Client: The binder covers a mostly helical face of Nep1, a ribosomal RNA methyltransferase from the archaeal TACK group. Leucines and methionines make the middle of that face greasy, and acidic and basic side chains lie around it. The binder is a 71-residue minibinder.

Target, Nep1: MEVNYQSKSKAMIEMIYLFIVEASLEIVPKELWRERSVINEARRRGRKPGEMLLNISKHYAALKKLGDLEKRGRPDISHLSLLTALDSPLNLMGKLRVYLHTRNGEIIHVDSEVNLPRNYERFEGLCVALLRDGHVPKEKPYLMEVVKGDLSTIVDRLRLNMLIALSAQGRTVDLPCFLRSALRTPKLGFMVGGFQRGGFSPKTASLADDTIRLSSYPLSSHVAICKILHETEEVLESGSRAS
Starting binder: MRRLRRLSSSSRRYYASELYLNSLIRSLNDSDDDDDDDDGDALRREIDEAYDITREAQREHLARLRRAFFS

Consultant: Two binder helices do the work. Helix 1 runs along Nep1's Leu80, Asp87, Val223, Cys226 and His230, while helix 2 lies over Pro89, Leu90, Leu92, Met93 and Glu233. Structures and binding changes alike come from a computational model scoring predicted interfaces, not from measurement.

Client: Take S10K + Q58L. Binder Ser10, on helix 1, only grazes Nep1 Glu237. Gln58, on helix 2, hydrogen-bonds to the backbone of Asp87 and rests on Leu92. Is the pair predicted to make the binder less effective?

Consultant: Yes, far less effective, so the starting design remains the working design. The model settles on no trustworthy placement, so the new contacts can't be read. One inference is that leucine, being nonpolar, cannot replace glutamine's hydrogen bond, though the pair doesn't separate the two mutations.

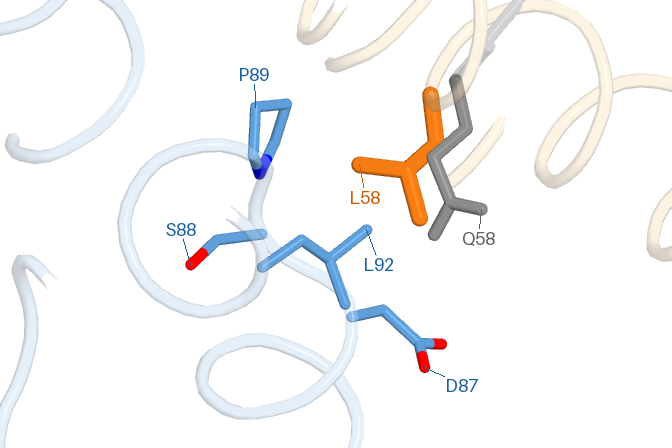
Q58L, with the old side chain gray, the new one orange and Nep1's Asp87, Ser88, Pro89 and Leu92 blue, laid onto the earlier design's pose. Dashes in these pictures mark polar contacts in a single prediction; the text follows the consensus of the predictions, so the two can differ.

Client: Next is S11P. Ser11 on helix 1 hydrogen-bonds to Nep1 His230 and lies against Glu234. Does the mutation leave predicted binding intact?

Consultant: No, it impairs it badly in the model, and the working design stays. Proline's contacts are unresolved. Its side chain has no polar group, so it probably cannot replace serine's hydrogen bond.

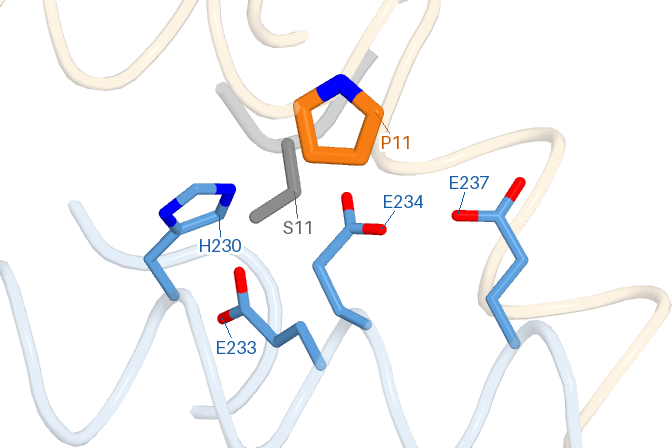
S11P beside Nep1's His230, Glu233, Glu234 and Glu237.

Client: Now H61N. His61 on helix 2 sits against Nep1 Pro89 and Glu233, with a hydrogen bond to Glu233. Where is this candidate expected to stand relative to the working design?

Consultant: Far behind it, so His61 is kept. No reliable pose shows what asparagine touches. Asparagine is polar but smaller and lacks the aromatic ring, which may leave Pro89 poorly covered.

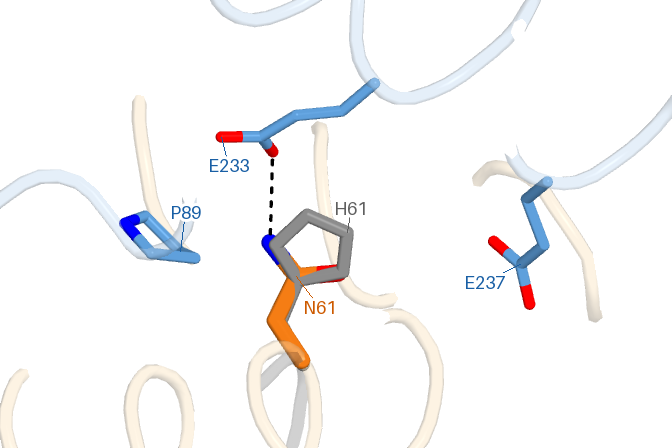
H61N beside Nep1's Pro89, Glu233 and Glu237.

Client: And H61R, at the same spot between Pro89 and Glu233? Is it predicted to weaken the binder?

Consultant: Yes, by a large margin, and the working design is unchanged. Arginine's positive charge might seem welcome near Glu233, but the model offers no dependable contacts for it. Perhaps charge doesn't make up for the lost histidine ring.

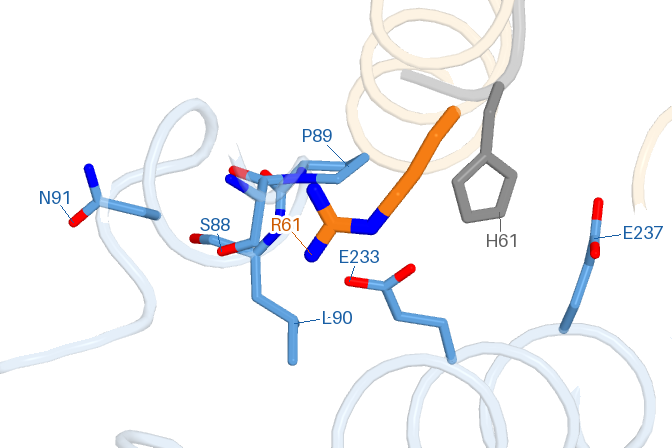
H61R laid onto the earlier design's pose, with Nep1's Ser88, Pro89, Leu90, Asn91, Glu233 and Glu237.

Client: Consider L19N + Q58K. Leu19, on helix 1, packs against Nep1 Val223 and Cys226. Gln58 is the residue that bonds to the Asp87 backbone and covers Leu92. Does predicted binding survive?

Consultant: No, it is severely impaired, and neither mutation is carried forward. Both new side chains lack a confident placement. Polar asparagine probably suits the Val223 and Cys226 patch less well than leucine, but the share owed to each mutation is unknown.

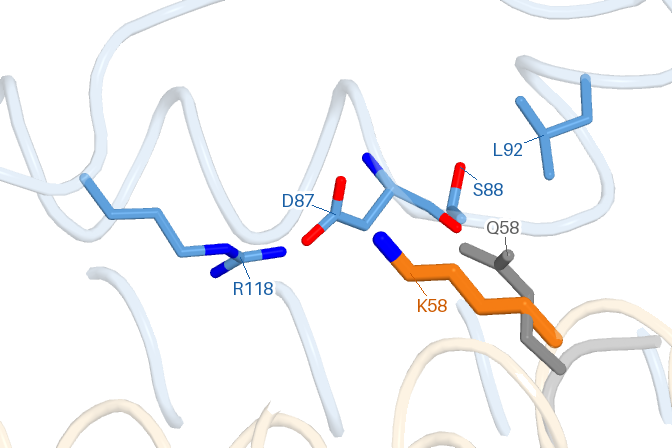
Q58K laid onto the earlier design's pose, with Nep1's Asp87, Ser88, Leu92 and Arg118.

Client: What about Y51I? Tyr51 on helix 2 packs against Nep1 Arg118. How is this candidate predicted to compare with the working design?

Consultant: Behind it, plainly though not drastically, so Tyr51 stays. Isoleucine holds no lasting contact with the target. Elsewhere, binder Ser11 now hydrogen-bonds to Glu234 instead of packing on it, and Glu18 packs on Asp87. The likely cost is the tyrosine ring that covered Arg118.

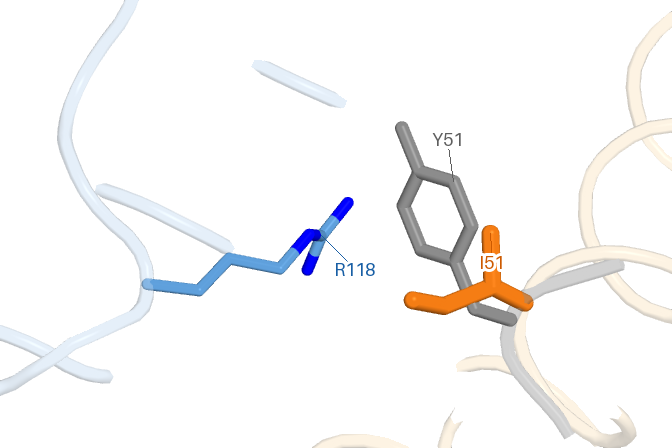
Y51I beside Nep1's Arg118.

Client: Then Y14R. Tyr14 on helix 1 hydrogen-bonds to the backbone of Nep1 Asp87 and packs on Pro89. Is the mutation expected to make the binder less effective?

Consultant: Yes, far less effective, and the working design holds. The model can't place the arginine with confidence. A flexible, charged chain is probably a poor substitute for an aromatic ring against Pro89.

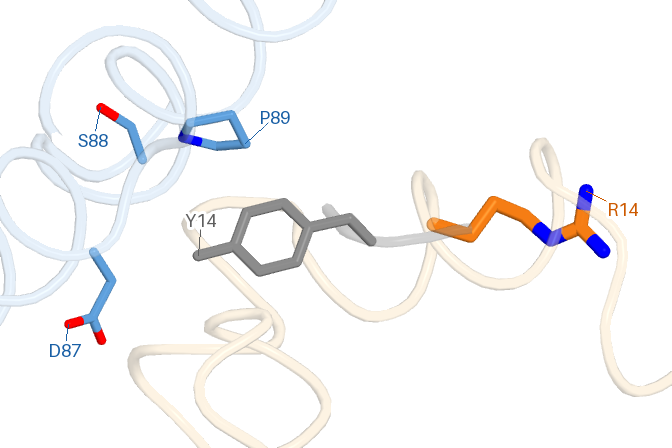
Y14R laid onto the earlier design's pose, with Nep1's Asp87, Ser88 and Pro89.

Client: Back to Gln58, with its Asp87 backbone bond and Leu92 contact, for Q58F alone. Does this leave predicted binding intact?

Consultant: No, the predicted loss is large, and Gln58 remains. Phenylalanine's contacts can't be read. It is bulky and cannot form glutamine's side-chain hydrogen bond, which is the likeliest problem. Here the result belongs to position 58 alone.

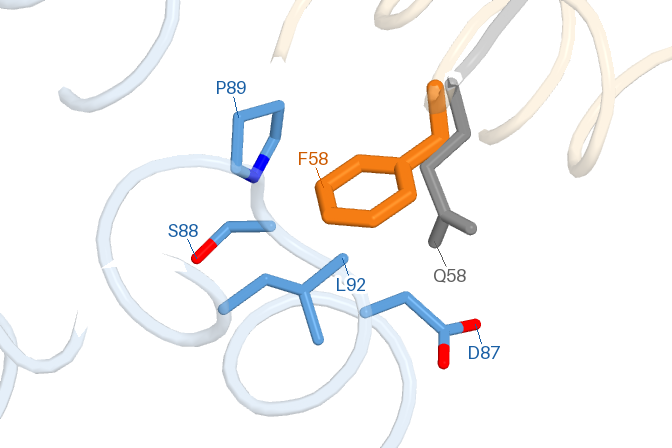
Q58F laid onto the earlier design's pose, with Nep1's Asp87, Ser88, Pro89 and Leu92.

Client: Now F70D. Phe70 lies in the loop after helix 2 and packs on Nep1 Met93 and Lys95. Where does the model put this candidate relative to the working design?

Consultant: Ahead of it, so F70D is carried forward. The contacts don't explain why: Asp70 keeps no steady touch on the target, Leu65 loses Leu90, and Phe69 loses Ile13. Tentatively, a negative charge may suit the surroundings of positively charged Lys95.

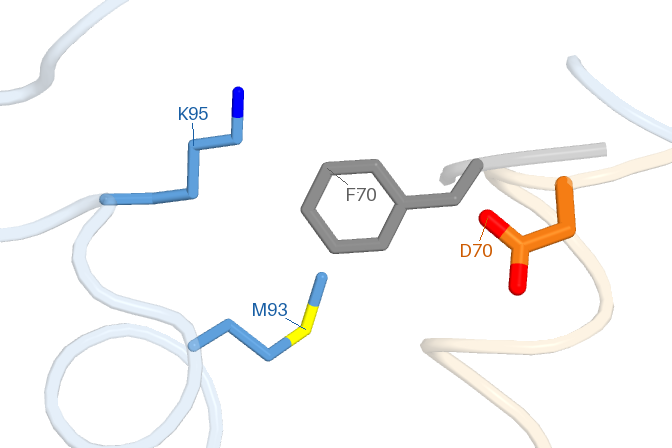
F70D beside Nep1's Met93 and Lys95.

Client: On that new working design, try R55K + H61Q. Arg55 on helix 2 forms a salt bridge with Nep1 Asp87, though it also lies near the like-charged Arg118. His61 still contacts Pro89 and Glu233. Is the pair predicted to hurt binding?

Consultant: Yes, heavily, so neither mutation is kept. Lys55 has no stable target contact despite its positive charge. Gln61 touches Pro89 and Glu237 and hydrogen-bonds to Glu233 and Glu237. Phe69 regains Ile13, but Ser11 loses its packing on Glu234, Asn22 its bond to Thr84, and Ile25 its contact with Arg118. Losing the Arg55 salt bridge may matter, but the pair leaves that open.

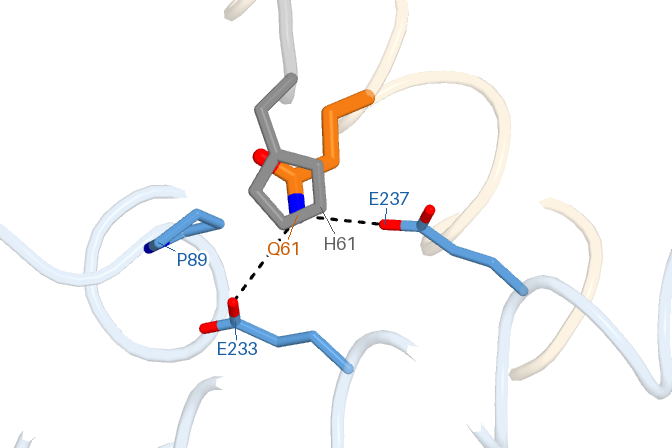
H61Q, from the paired candidate, beside Nep1's Pro89, Glu233 and Glu237.

Client: R55A tests that salt bridge to Asp87 by itself. Does predicted binding stay intact?

Consultant: No, it falls sharply, and Arg55 stays. Ala55 makes no steady contact. Leu65 and Phe69 both gain Leu90, and Phe69 also gains Ile13, while Ala68 loses Glu237. Those greasy gains evidently don't compensate in the model, probably because alanine has no charge to pair with Asp87.

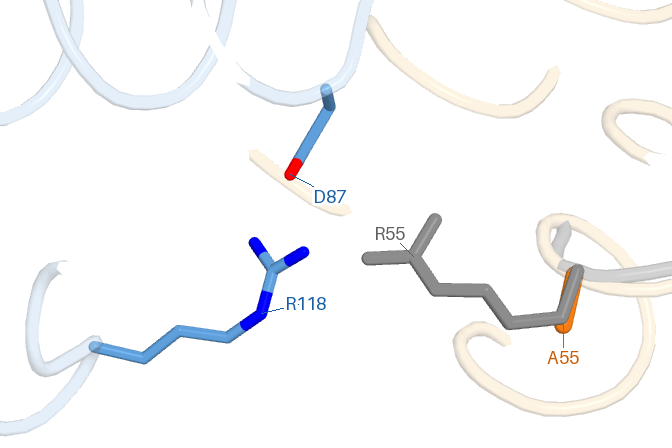
R55A beside Nep1's Asp87 and Arg118.

Client: Y14G removes the whole side chain that bonds to the Asp87 backbone and packs on Pro89. Where is it predicted to land against the working design?

Consultant: Far behind, so Tyr14 is retained. There is no trustworthy pose to compare. Glycine has no side chain to cover Pro89, which is probably reason enough.

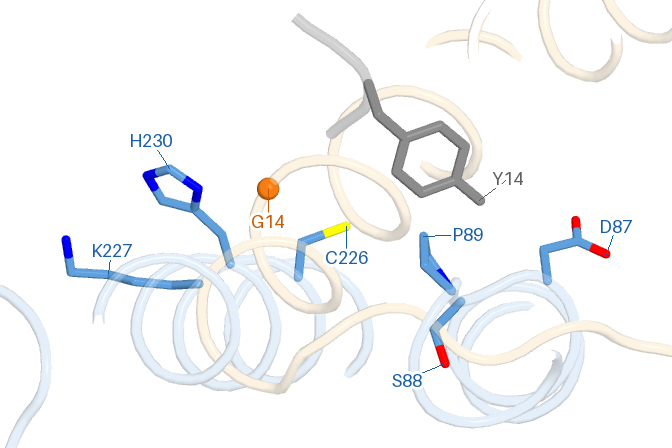
Y14G laid onto the earlier design's pose, with Nep1's Asp87, Ser88, Pro89, Cys226, Lys227 and His230.

Client: Y14W keeps an aromatic side chain at that same position, over Asp87 and Pro89. Would the model call the binder less effective?

Consultant: Yes, much less, and the working design is unchanged. Tryptophan's contacts remain uncertain. It is larger than tyrosine, so the likely trouble is size: being aromatic isn't sufficient here.

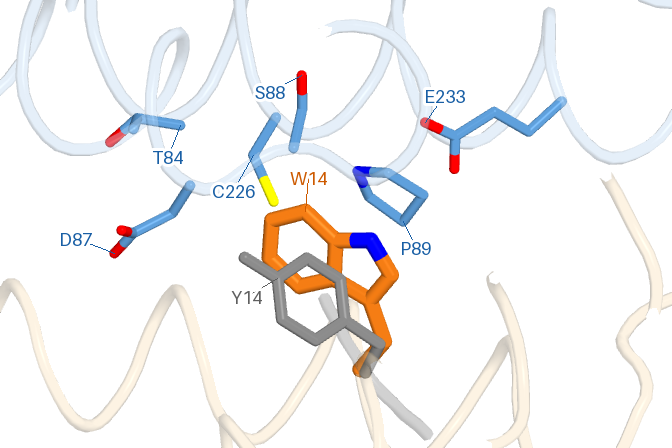
Y14W beside Nep1's Thr84, Asp87, Ser88, Pro89, Cys226 and Glu233.

Client: H61Q alone, then, replacing the histidine that meets Pro89 and Glu233. Is predicted binding preserved?

Consultant: No, it is strongly impaired, and His61 stays. Gln61 still packs on Pro89 and hydrogen-bonds to Glu233, and adds a bond to Glu237. Leu65 gains Leu90 and Phe69 gains Ile13, but Ser11 loses Glu234, Leu62 loses Pro89 and Ala68 loses Glu237. The local contacts don't explain so large a drop; the missing aromatic ring is one possibility.

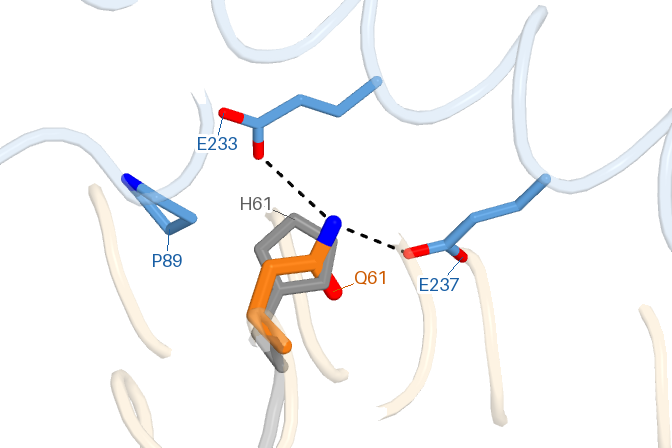
H61Q as a single mutation, beside Nep1's Pro89, Glu233 and Glu237.

Client: S10D + R55E changes Ser10, which skims Glu237, and Arg55, which pairs with Asp87. How should this candidate rank against the working design?

Consultant: Far behind, by prediction, so both original residues stay. Neither new side chain holds a steady contact, and Ala68 loses Glu237. Both mutations put negative charge near acidic target residues, so repulsion is a reasonable inference, though their effects can't be separated.

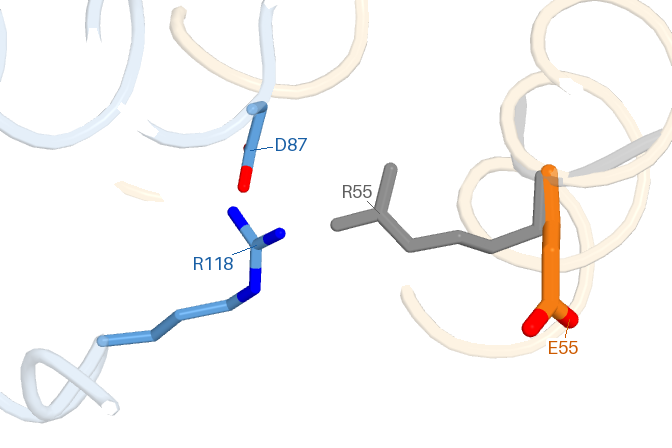
R55E, from the paired candidate, beside Nep1's Asp87 and Arg118.

Client: Y14F + N22L also alters two places. Tyr14 has its Asp87 backbone bond and Pro89 contact; Asn22, on helix 1, packs on Leu80 and hydrogen-bonds to Thr84. Is the pair predicted to make the binder less effective?

Consultant: No, more effective, and both mutations enter the working design. Phe14 packs on Asp87, Ser88 and Pro89, without tyrosine's hydrogen bond. Leu22 covers Leu80, Leu83 and His222, and Leu65 gains Leu90. Greater greasy contact is the likely reason, but the credit can't be divided between the two.

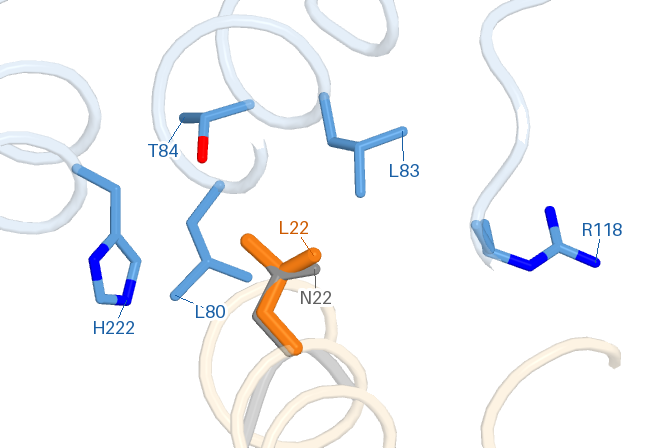
N22L beside Nep1's Leu80, Leu83, Thr84, Arg118 and His222.

Client: Which design ends up best?

Consultant: The one carrying F70D, Y14F and N22L. It is predicted to bind far better than the starting design, with a confidently modelled interface.

Final binder: MRRLRRLSSSSRRFYASELYLLSLIRSLNDSDDDDDDDDGDALRREIDEAYDITREAQREHLARLRRAFDS

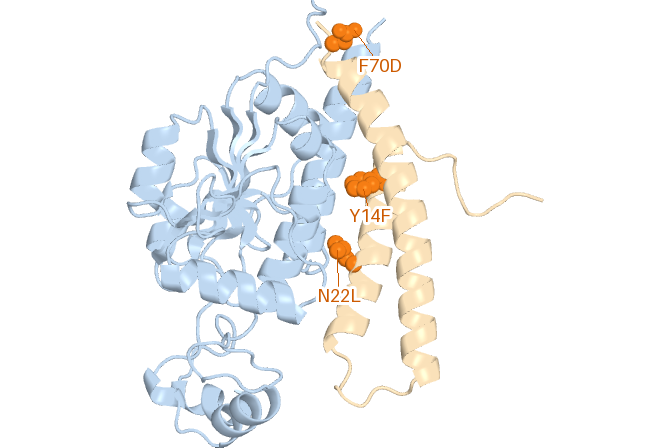
The whole final complex, Nep1 pale blue and the binder pale orange, with the side chains that differ from the start as orange spheres.

Client: So what does this target want from a binder?

Consultant: On helix 1, the predictions favor a mid-sized aromatic at 14 over Pro89. Arginine, glycine and tryptophan all fare badly there, while phenylalanine is accepted alongside N22L, so the tyrosine hydroxyl seems dispensable in that setting. A greasy residue at 22 looks promising over Leu80 and Leu83, but was never judged alone. Leucine at 19 suits Val223 and Cys226, although its only test was paired. Keep serine at 11 near His230 and Glu234, and avoid proline there.

On helix 2, keep glutamine at 58: greasy, aromatic and positively charged replacements all rank far lower, two of them in pairs. Keep histidine at 61, since even glutamine, which preserves its main contacts, does poorly. Keep arginine at 55 opposite Asp87; alanine alone is costly, and the paired lysine and glutamate candidates also fail to improve the prediction. Tyrosine at 51 is favored over isoleucine against Arg118.

In the loop beyond helix 2, aspartate at 70 is favored over phenylalanine, for reasons the contacts leave unclear. Above all, avoid judging a mutation by contacts alone: some candidates gain them and still rank worse, and F70D loses them and ranks better. Whether any of these designs really binds Nep1 is unknown.